# Tuning a minibinder against a Paenibacillus putative transcriptional regulator

The starting design is a mostly helical, 81-residue minibinder against a putative transcriptional regulator from Paenibacillus. Its first two helices rest on hydrophobic target side chains, its short strand and adjoining loops hydrogen-bond to the target's backbone, and its third helix extends the packing.

Target sequence: MELTVRIRLKDILQERNMSQHQLAKLTDLRPSTISDLCKPTISRVYLSTIAVICGALNISVNDLIVMEPPIPS

Starting binder: SKEELEEELDEARQDFLFFLITNPIGDETLQKYASQDVEVIFGEAKGYEKFLEEYGEGDPVKNAKEIMKEILRLQKELAEQ

Predicted starting complex, target first:
């Protein structure tokens, strides 16, 4: 089974009923940065961008980035 | 070669992501790492088993510092190519 690591930003915005524009305002990130992170093809991002998003949403990295399938316990 | 360095750098970038998702850290520690000019890589987790072999039993703080040093070293080597 193939393991993958992905960013859950699109899911989190949907769960919170928050637009990409609202997040861009909250983080002071460019709207294009946010839209790129929501694309299924996103493959890399600066760690500073991750930190800004986690802070603005009050979430941990583990909430934002997930291993699929989940790591067995 | 340049291609080999790029592959090593991407492997190290994903290793740091593996560290982040397997070792919960606080905001202060995340901000410290984020002050570096580094990227993390999503997608196929090709190196996860190797990551566990190399870092699964060690001190996570020491392991994170080692991975970050490797990323910065490889970035410098690539810039000199």
């Amino acid at each position: 089974m193939e393991l993958t690591v992905r960013i859950r930003l699109k899911d989190i915005l949907q769960e919170r009923n928050m637009s990409q524009h609202q997040l861009a305002k909250l983080t002071d990130l460019r709207p294009s940065t946010i839209s790129d992170l929501c694309k299924p093809t996103i493959s890399r991002v600066y760690l500073s961008t991750i930190a800004v998003i986690c802070g603005a949403l009050n979430i941990s990295v583990n909430d934002l980035i997930v291993m699929e399938p989940p790591i067995p316990s | 070669s340049k291609e080999e360095l790029e592959e090593e750098l991407d492997e190290a970038r994903q290793d740091f992501l593996f560290f982040l998702i397997t070792n919960p850290i606080g905001d202060e520690t995340l901000q410290k790492y984020a002050s570096q000019d580094v990227e993390v890589i999503f997608g196929e987790a090709k190196g996860y088993e190797k990551f566990l072999e190399e870092y699964g039993e060690g001190d996570p703080v020491k392991n994170a510092k080692e991975i970050m040093k490797e990323i910065l070293r490889l970035q410098k080597e690539l810039a000199e190519q």

The structures and binding outcomes here are all predictions from a modeled interface, not measurements. Residues belong to the binder unless labelled as the target's.

## Round 1

Problem: What does glutamate in place of Arg13, in the first helix, do to binding?

Solution: The design is predicted to bind more tightly and becomes the best design so far. Arg13 holds a positive charge near target Arg44, whereas Glu13 forms a salt bridge with it, so relief of repulsion probably helps. Elsewhere, Asp27 gains contact with target Ser60 and Val61, while Ile21 loses target Val5 and Asn62.

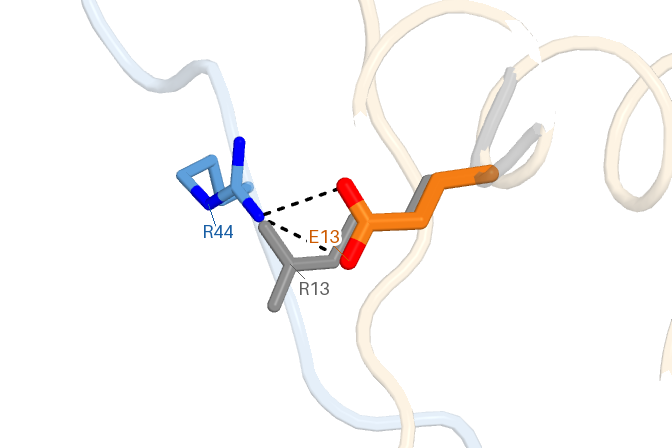
Glutamate (orange) in place of Arg13 (gray), with target Arg44 in blue. Here and below, any dashes link polar atoms that lie close in one sampled model; a bond that most other predictions lack is treated as absent in the text.

## Round 2

Problem: With Glu13 carried forward, what follows from methionine in place of Asp10, glutamine in place of Glu13, tryptophan in place of Phe18 and aspartate in place of Glu44?

Solution: Predicted binding is about the same, so the edits are dropped. Positions 10 and 13 lose their salt bridges to target Arg44. Perhaps in compensation, the larger Trp18 reaches target Leu3, and Asp44 avoids the like charge of target Glu2.

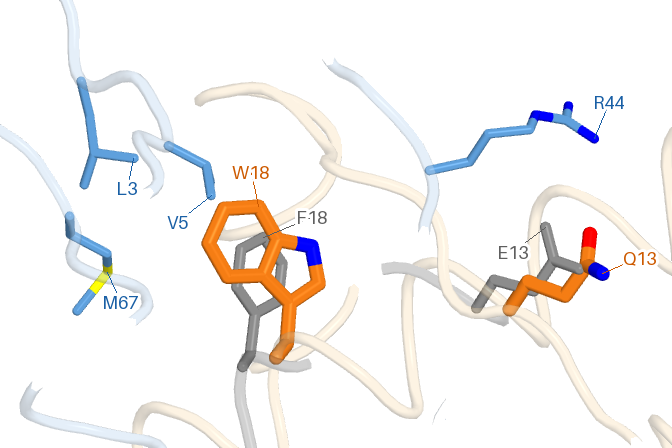
Tryptophan in place of Phe18 and glutamine in place of Glu13, with target Leu3, Val5, Arg44 and Met67.

## Round 3

Problem: How does the binder fare with valine in place of Asp27, glycine in place of Leu30, leucine in place of Ala34 and leucine in place of Tyr48?

Solution: It is far less likely to bind, by the model. Leu30, in the second helix, nestles among target Leu47, Ile50, Ala51 and Val61, and glycine gives up that packing. Leu48 keeps target Met67 but loses target Leu3 and Ile71. Reduced hydrophobic burial is a plausible cause, though no edit is isolated.

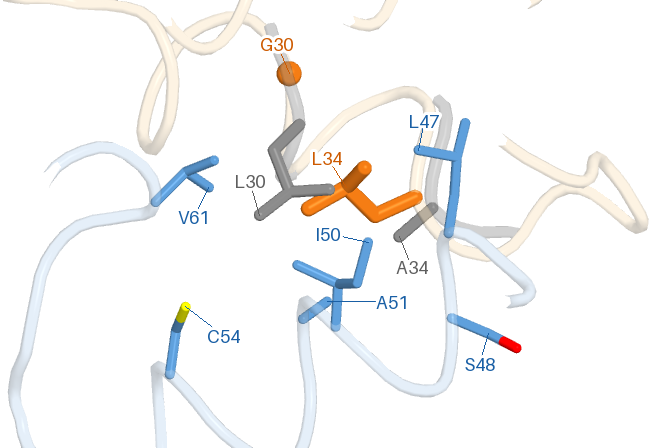
Leucine in place of Ala34 and glycine in place of Leu30, with target Leu47, Ile50, Ala51 and Val61.

## Round 4

Problem: What comes of serine in place of Asp27, in the second helix?

Solution: Predicted binding holds steady, and Asp27 stays. Serine likewise touches target Ser60 and hydrogen-bonds to the backbone of target Val61, suggesting that a small polar group suffices without the charge.

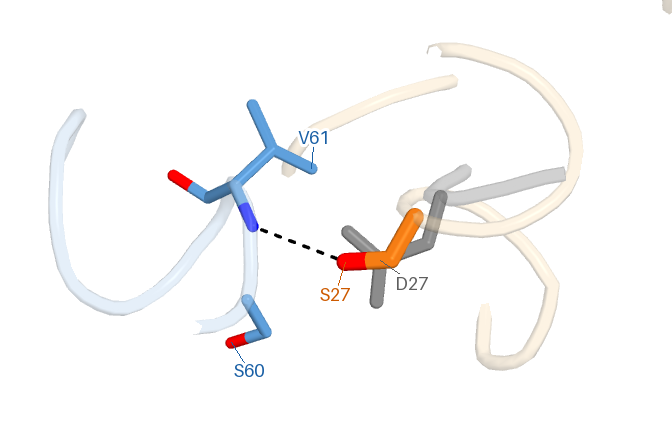
Serine in place of Asp27, beside target Ser60 and Val61.

## Round 5

Problem: What is the effect of leucine in place of Phe18, in the first helix?

Solution: The model finds binding about as likely, so Phe18 remains. Leucine still meets target Met67 but loses target Val5, which Ile21 picks up. The aromatic ring appears dispensable.

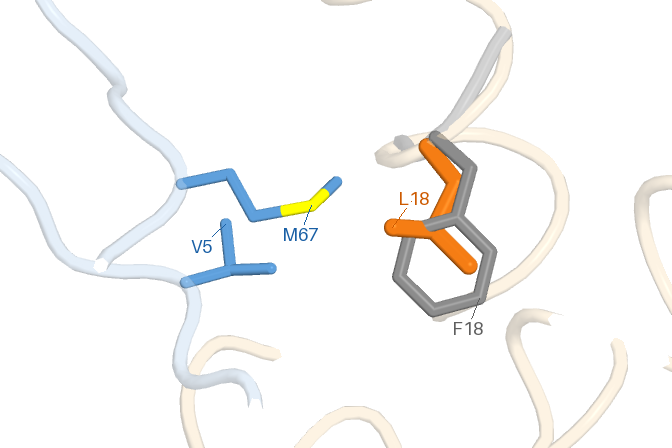
Leucine in place of Phe18, with target Val5 and Met67.

## Round 6

Problem: What happens with tryptophan in place of Ala45, in the loop after the strand?

Solution: This variant is predicted to bind more weakly. Tryptophan keeps the backbone hydrogen bond and packing with target Leu3 but trades target Thr4 for Met67. Tyr48 meanwhile loses target Met67 and touches target Met1, so the bulky ring may be displacing a well-seated neighbor.

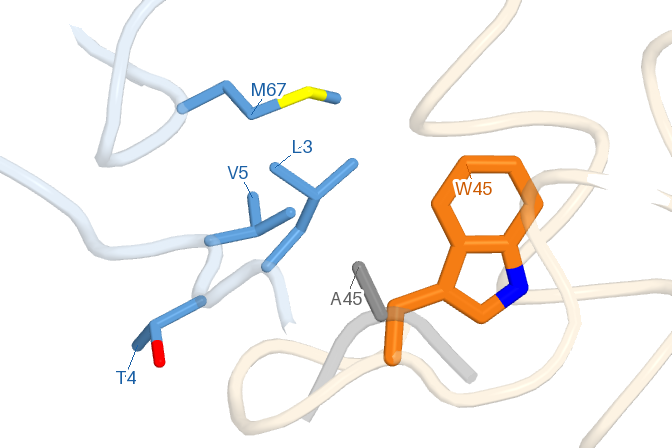
Tryptophan in place of Ala45, with target Leu3, Thr4, Val5 and Met67.

## Round 7

Problem: How does leucine in place of Glu13 compare?

Solution: Predicted binding is essentially unchanged, and Glu13 is retained. The salt bridge disappears, leaving leucine only grazing target Arg44. This suggests that the gain in round 1 owes more to removing a positive charge than to adding a negative one.

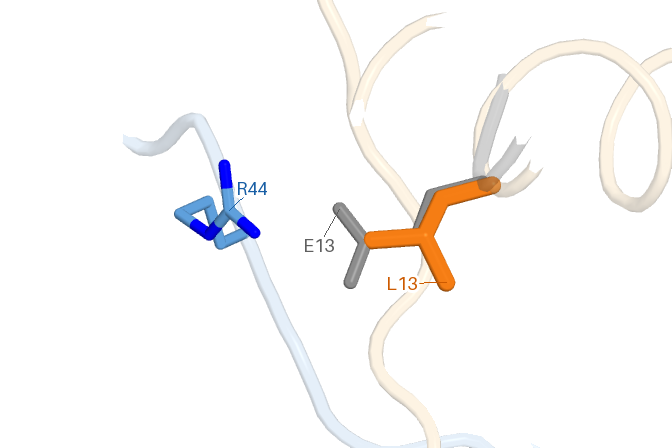
Leucine in place of Glu13, near target Arg44.

## Round 8

Problem: What results from isoleucine in place of Val38, Phe42 and Tyr48, together with serine in place of Ala45?

Solution: The variant is about as likely to bind, by the model, and is set aside. Ile38 and Ile48 keep their predecessors' partners, and the backbone hydrogen bonds at positions 38, 42 and 45 survive. That may be why the design tolerates Ile42 losing target Arg6, Ile7 and Ile65, and Ser45 losing its packing.

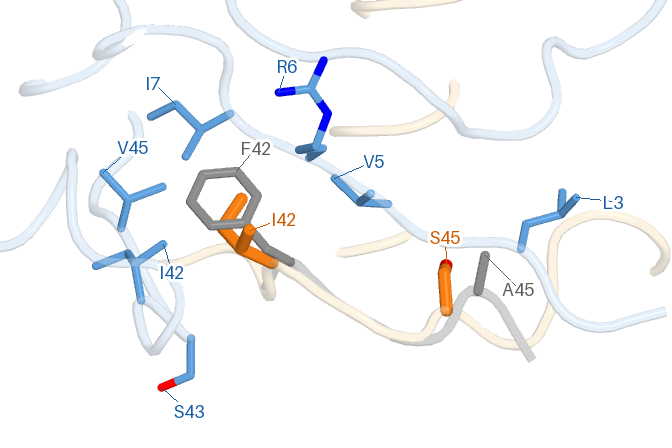
Isoleucine in place of Phe42 and serine in place of Ala45, with target Leu3, Val5, Ser43 and Val45.

## Round 9

Problem: What about tryptophan in place of both Asp27 and Gln31, tyrosine in place of Ile41 and lysine in place of Phe42?

Solution: Binding is far less likely, by the model, which cannot place the binder reliably. Phe42 normally lies among target Val5, Ile7, Val45 and Ile65, where burying a charged lysine should be costly. The new aromatic rings could also interfere, and the effects cannot be separated.

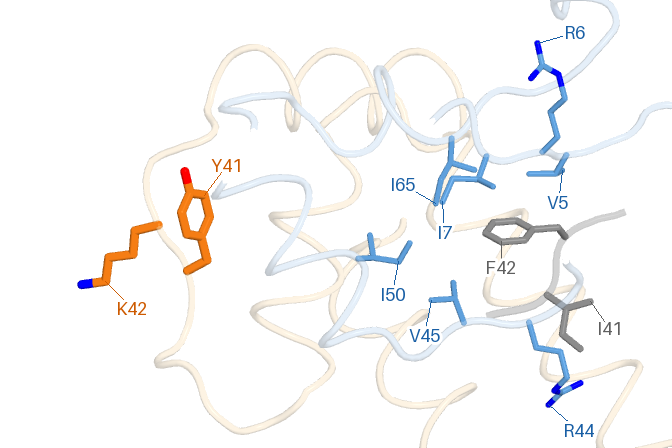
Lysine in place of Phe42 and tyrosine in place of Ile41, overlaid on the earlier pose, with target Val5, Ile7, Arg44 and Val45.

## Round 10

Problem: How does the design respond to lysine in place of Leu30, glutamine in place of Ala34, glycine in place of Glu39 and arginine in place of Ala45?

Solution: It is predicted to bind far more weakly, and no dependable complex emerges. The old contacts suggest several causes: lysine brings charge to Leu30's hydrophobic site, glycine removes the strand's salt bridge to target Arg44, and arginine adds bulk beside target Leu3.

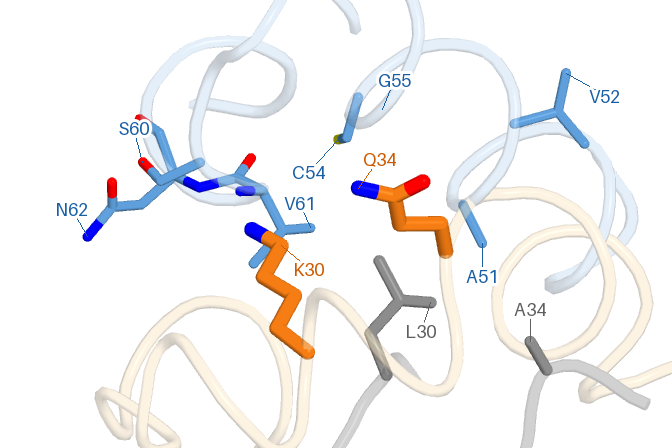
Lysine in place of Leu30 and glutamine in place of Ala34, overlaid on the earlier pose, with target Ala51, Cys54 and Val61.

## Round 11

Problem: What does isoleucine in place of Phe42, just past the strand, do alone?

Solution: Predicted binding stays level, and Phe42 is kept. Isoleucine preserves the backbone hydrogen bond to target Ser43 and every packing partner except target Arg6. An aliphatic side chain seems to fill this hydrophobic site as well as a ring does.

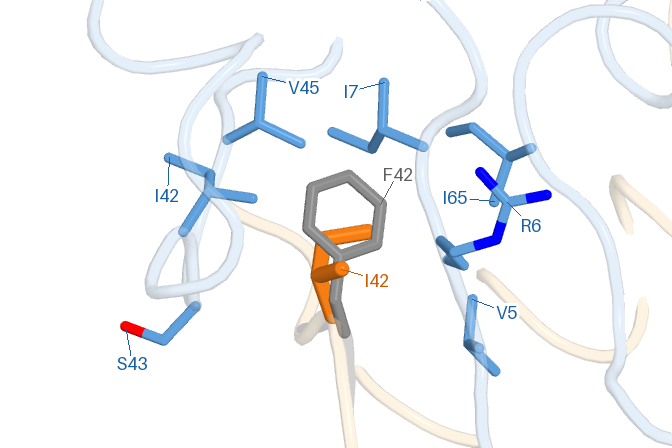
Isoleucine in place of Phe42, among target Val5, Ile7, Ser43, Val45 and Ile65.

## Round 12

Problem: What follows from leucine in place of Phe16, valine in place of Phe18, phenylalanine in place of Asp27 and asparagine in place of Lys46?

Solution: The design is predicted to bind far more weakly. Leu16 loses target Leu47, and Val18 loses target Val5 and Met67. Phe27 cannot make aspartate's hydrogen bond and lies against target Cys54 and Gly55 instead. The salt bridges from Asp10 and Glu13 also break, suggesting that the edits together shift the whole binder.

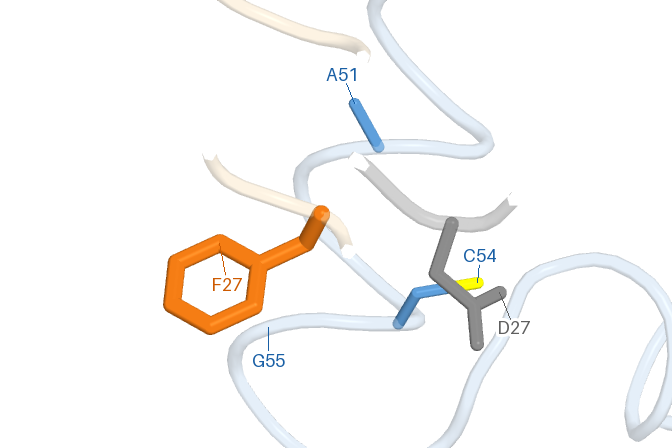
Phenylalanine in place of Asp27, with the old binder overlaid on the new pose, near target Ala51, Cys54 and Gly55.

## Round 13

Problem: What happens with arginine in place of Glu39, in the strand?

Solution: By the model, this edit makes the design far less likely to bind. Glu39 forms a salt bridge with target Arg44 and rests against target Val45 and Tyr46, whereas the variant has no reliable bound arrangement. Reversing the charge probably creates repulsion just where the strands pair.

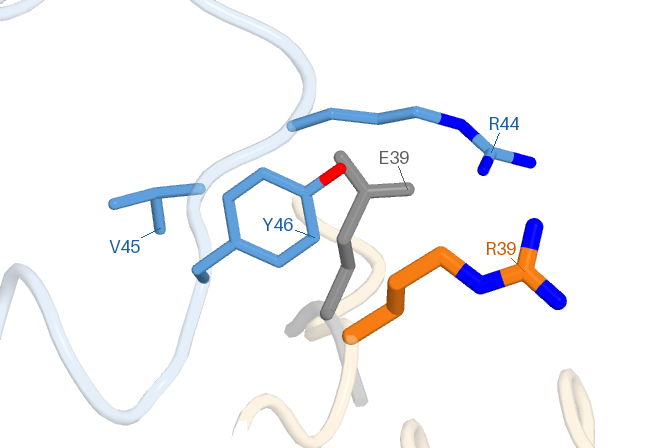
Arginine in place of Glu39, with target Arg44, Val45 and Tyr46.

## Round 14

Problem: What comes of glycine in place of Glu13, methionine in place of Leu17, tryptophan in place of Phe42 and tyrosine in place of Glu44?

Solution: This combination is predicted to bind far more weakly, with its position on the target uncertain. Tryptophan may overfill Phe42's site, especially as Leu17, which shares target Val5 and Ile65, changes too. Glycine may also loosen the first helix.

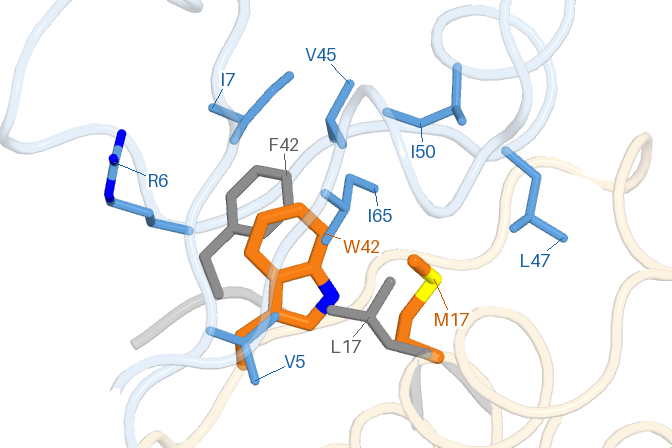
Tryptophan in place of Phe42 and methionine in place of Leu17, overlaid on the earlier pose, with target Val5, Ile7, Val45 and Ile65.

## Round 15

Problem: How does the binder fare with glutamine in place of Glu13, aspartate in place of Phe18, and lysine in place of both Glu28 and Glu44?

Solution: The model makes it far less likely to bind and finds no convincing fit. Gln13 is tolerated in round 2, and Glu28 has no lasting target contact. Asp18 is a natural suspect, putting charge against hydrophobic target Val5 and Met67, though the lysines may contribute.

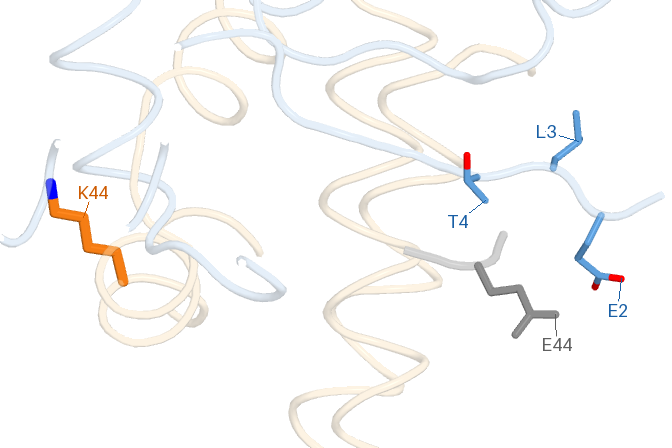
Lysine in place of Glu44, overlaid on the earlier pose, with target Glu2, Leu3 and Thr4.

## Round 16

Problem: What is the effect of glutamate in place of Phe16, in the first helix?

Solution: The variant is predicted to bind more weakly. Phenylalanine covers target Leu47, which glutamate hardly reaches, and Ala34 loses its backbone hydrogen bond to target Ser48. The target's leucine apparently prefers a nonpolar partner.

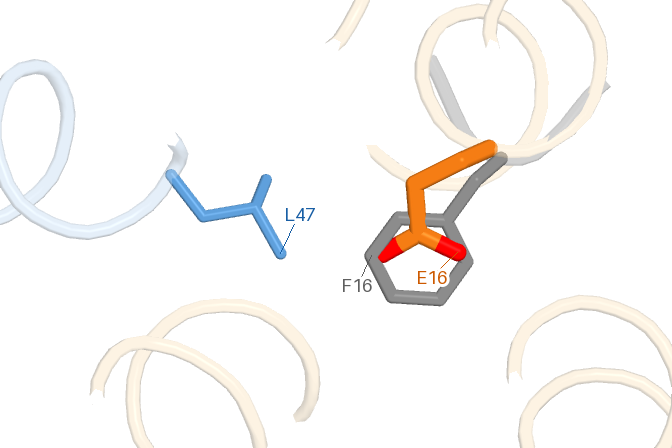
Glutamate in place of Phe16, beside target Leu47.

## Round 17

Problem: What does asparagine in place of Ile41, in the strand, do?

Solution: Binding becomes less likely, by the model. Isoleucine lies against target Arg44, while asparagine only brushes target Ser43 and Arg44. Phe18, Phe42 and Tyr48 also lose target Val5, Arg6 and Ile71, respectively, so the cost may come from wider loosening.

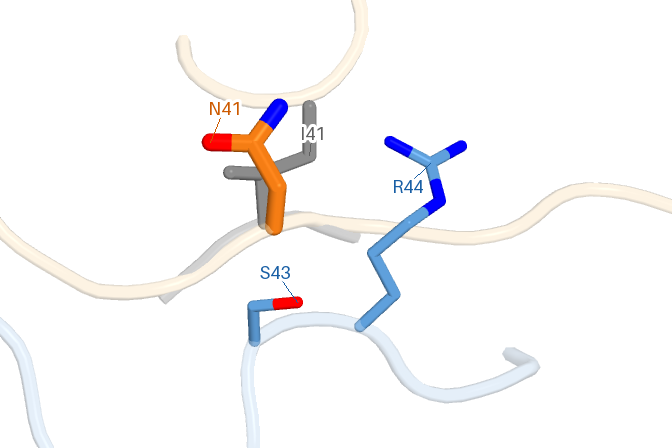
Asparagine in place of Ile41, with target Ser43 and Arg44.

## Round 18

Problem: The best design so far still carries only the Glu13 edit. What results from glutamate in place of Asp10, proline in place of Ile41, leucine in place of Phe42 and lysine in place of Glu66?

Solution: The design is predicted to bind more tightly, and all four edits are kept. Leu42 retains the backbone hydrogen bond to target Ser43 and packs against target Ile7, Ile42 and Val45, but loses target Val5, Arg6 and Ile65. Glu10 gives up the salt bridge to target Arg44, Pro41 only skims that residue, and position 66, in the fourth helix, has no stable target contact before or after. These contacts do not explain the gain. Proline might stiffen the backbone usefully, but no edit can be credited alone.

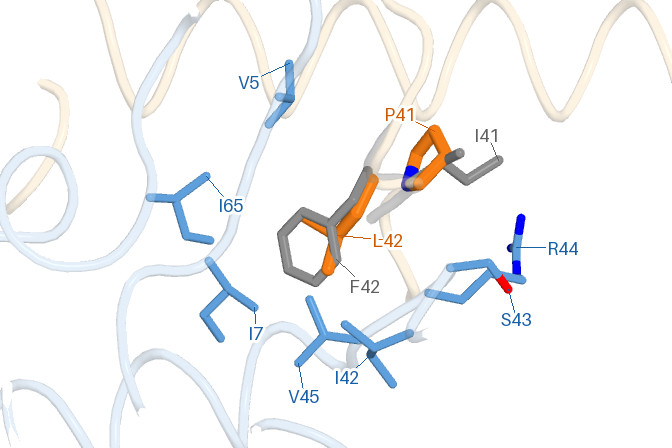
Leucine in place of Phe42 and proline in place of Ile41, with target Ile7, Ile42, Ser43, Arg44 and Val45.

## The resulting design

The overall best design combines the edits of rounds 1 and 18 and is predicted to bind far more tightly than the start, with a confidently modeled interface.

Final binder: SKEELEEELEEAEQDFLFFLITNPIGDETLQKYASQDVEVPLGEAKGYEKFLEEYGEGDPVKNAKKIMKEILRLQKELAEQ

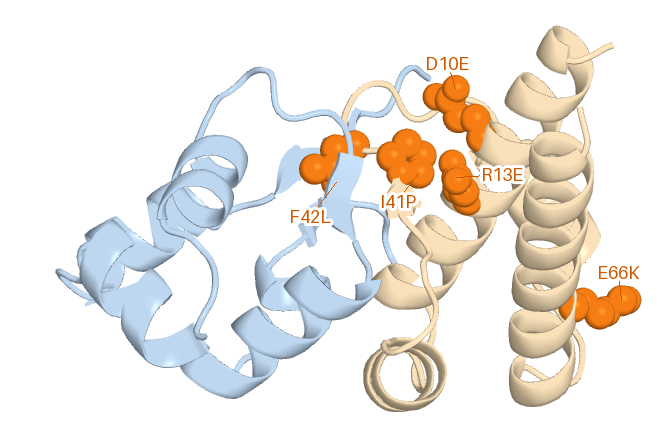
The whole final complex, with the target in pale blue, the binder in pale orange and side chains that differ from the start as orange spheres.

## What this target wants

The predictions favor a binder whose strand and flanking loops hydrogen-bond to the target's backbone through positions 38, 40, 42, 43 and 45. Near target Arg44, they favor glutamate at 39 and an acidic or neutral residue at 13, and disfavor arginine at either.

Around this pairing, the favored side chains are hydrophobic: Phe16 and Leu30 at the patch around target Leu47, and Leu17, Phe18, Ile21 and Tyr48 across target Leu3, Val5, Ile65 and Met67. Position 18 also accepts leucine, and position 42 takes phenylalanine, isoleucine or leucine. Small residues suit positions 27 (aspartate or serine, for the hydrogen bond) and 45 (alanine).

Single edits argue against glutamate at 16, tryptophan at 45 and asparagine at 41, although proline at 41 belongs to the best design. Charges at 18, 30 or 42, glycine at 30, and large rings at 27 or tryptophan at 42 also look unfavorable in the predictions, but those warnings rest only on combined edits.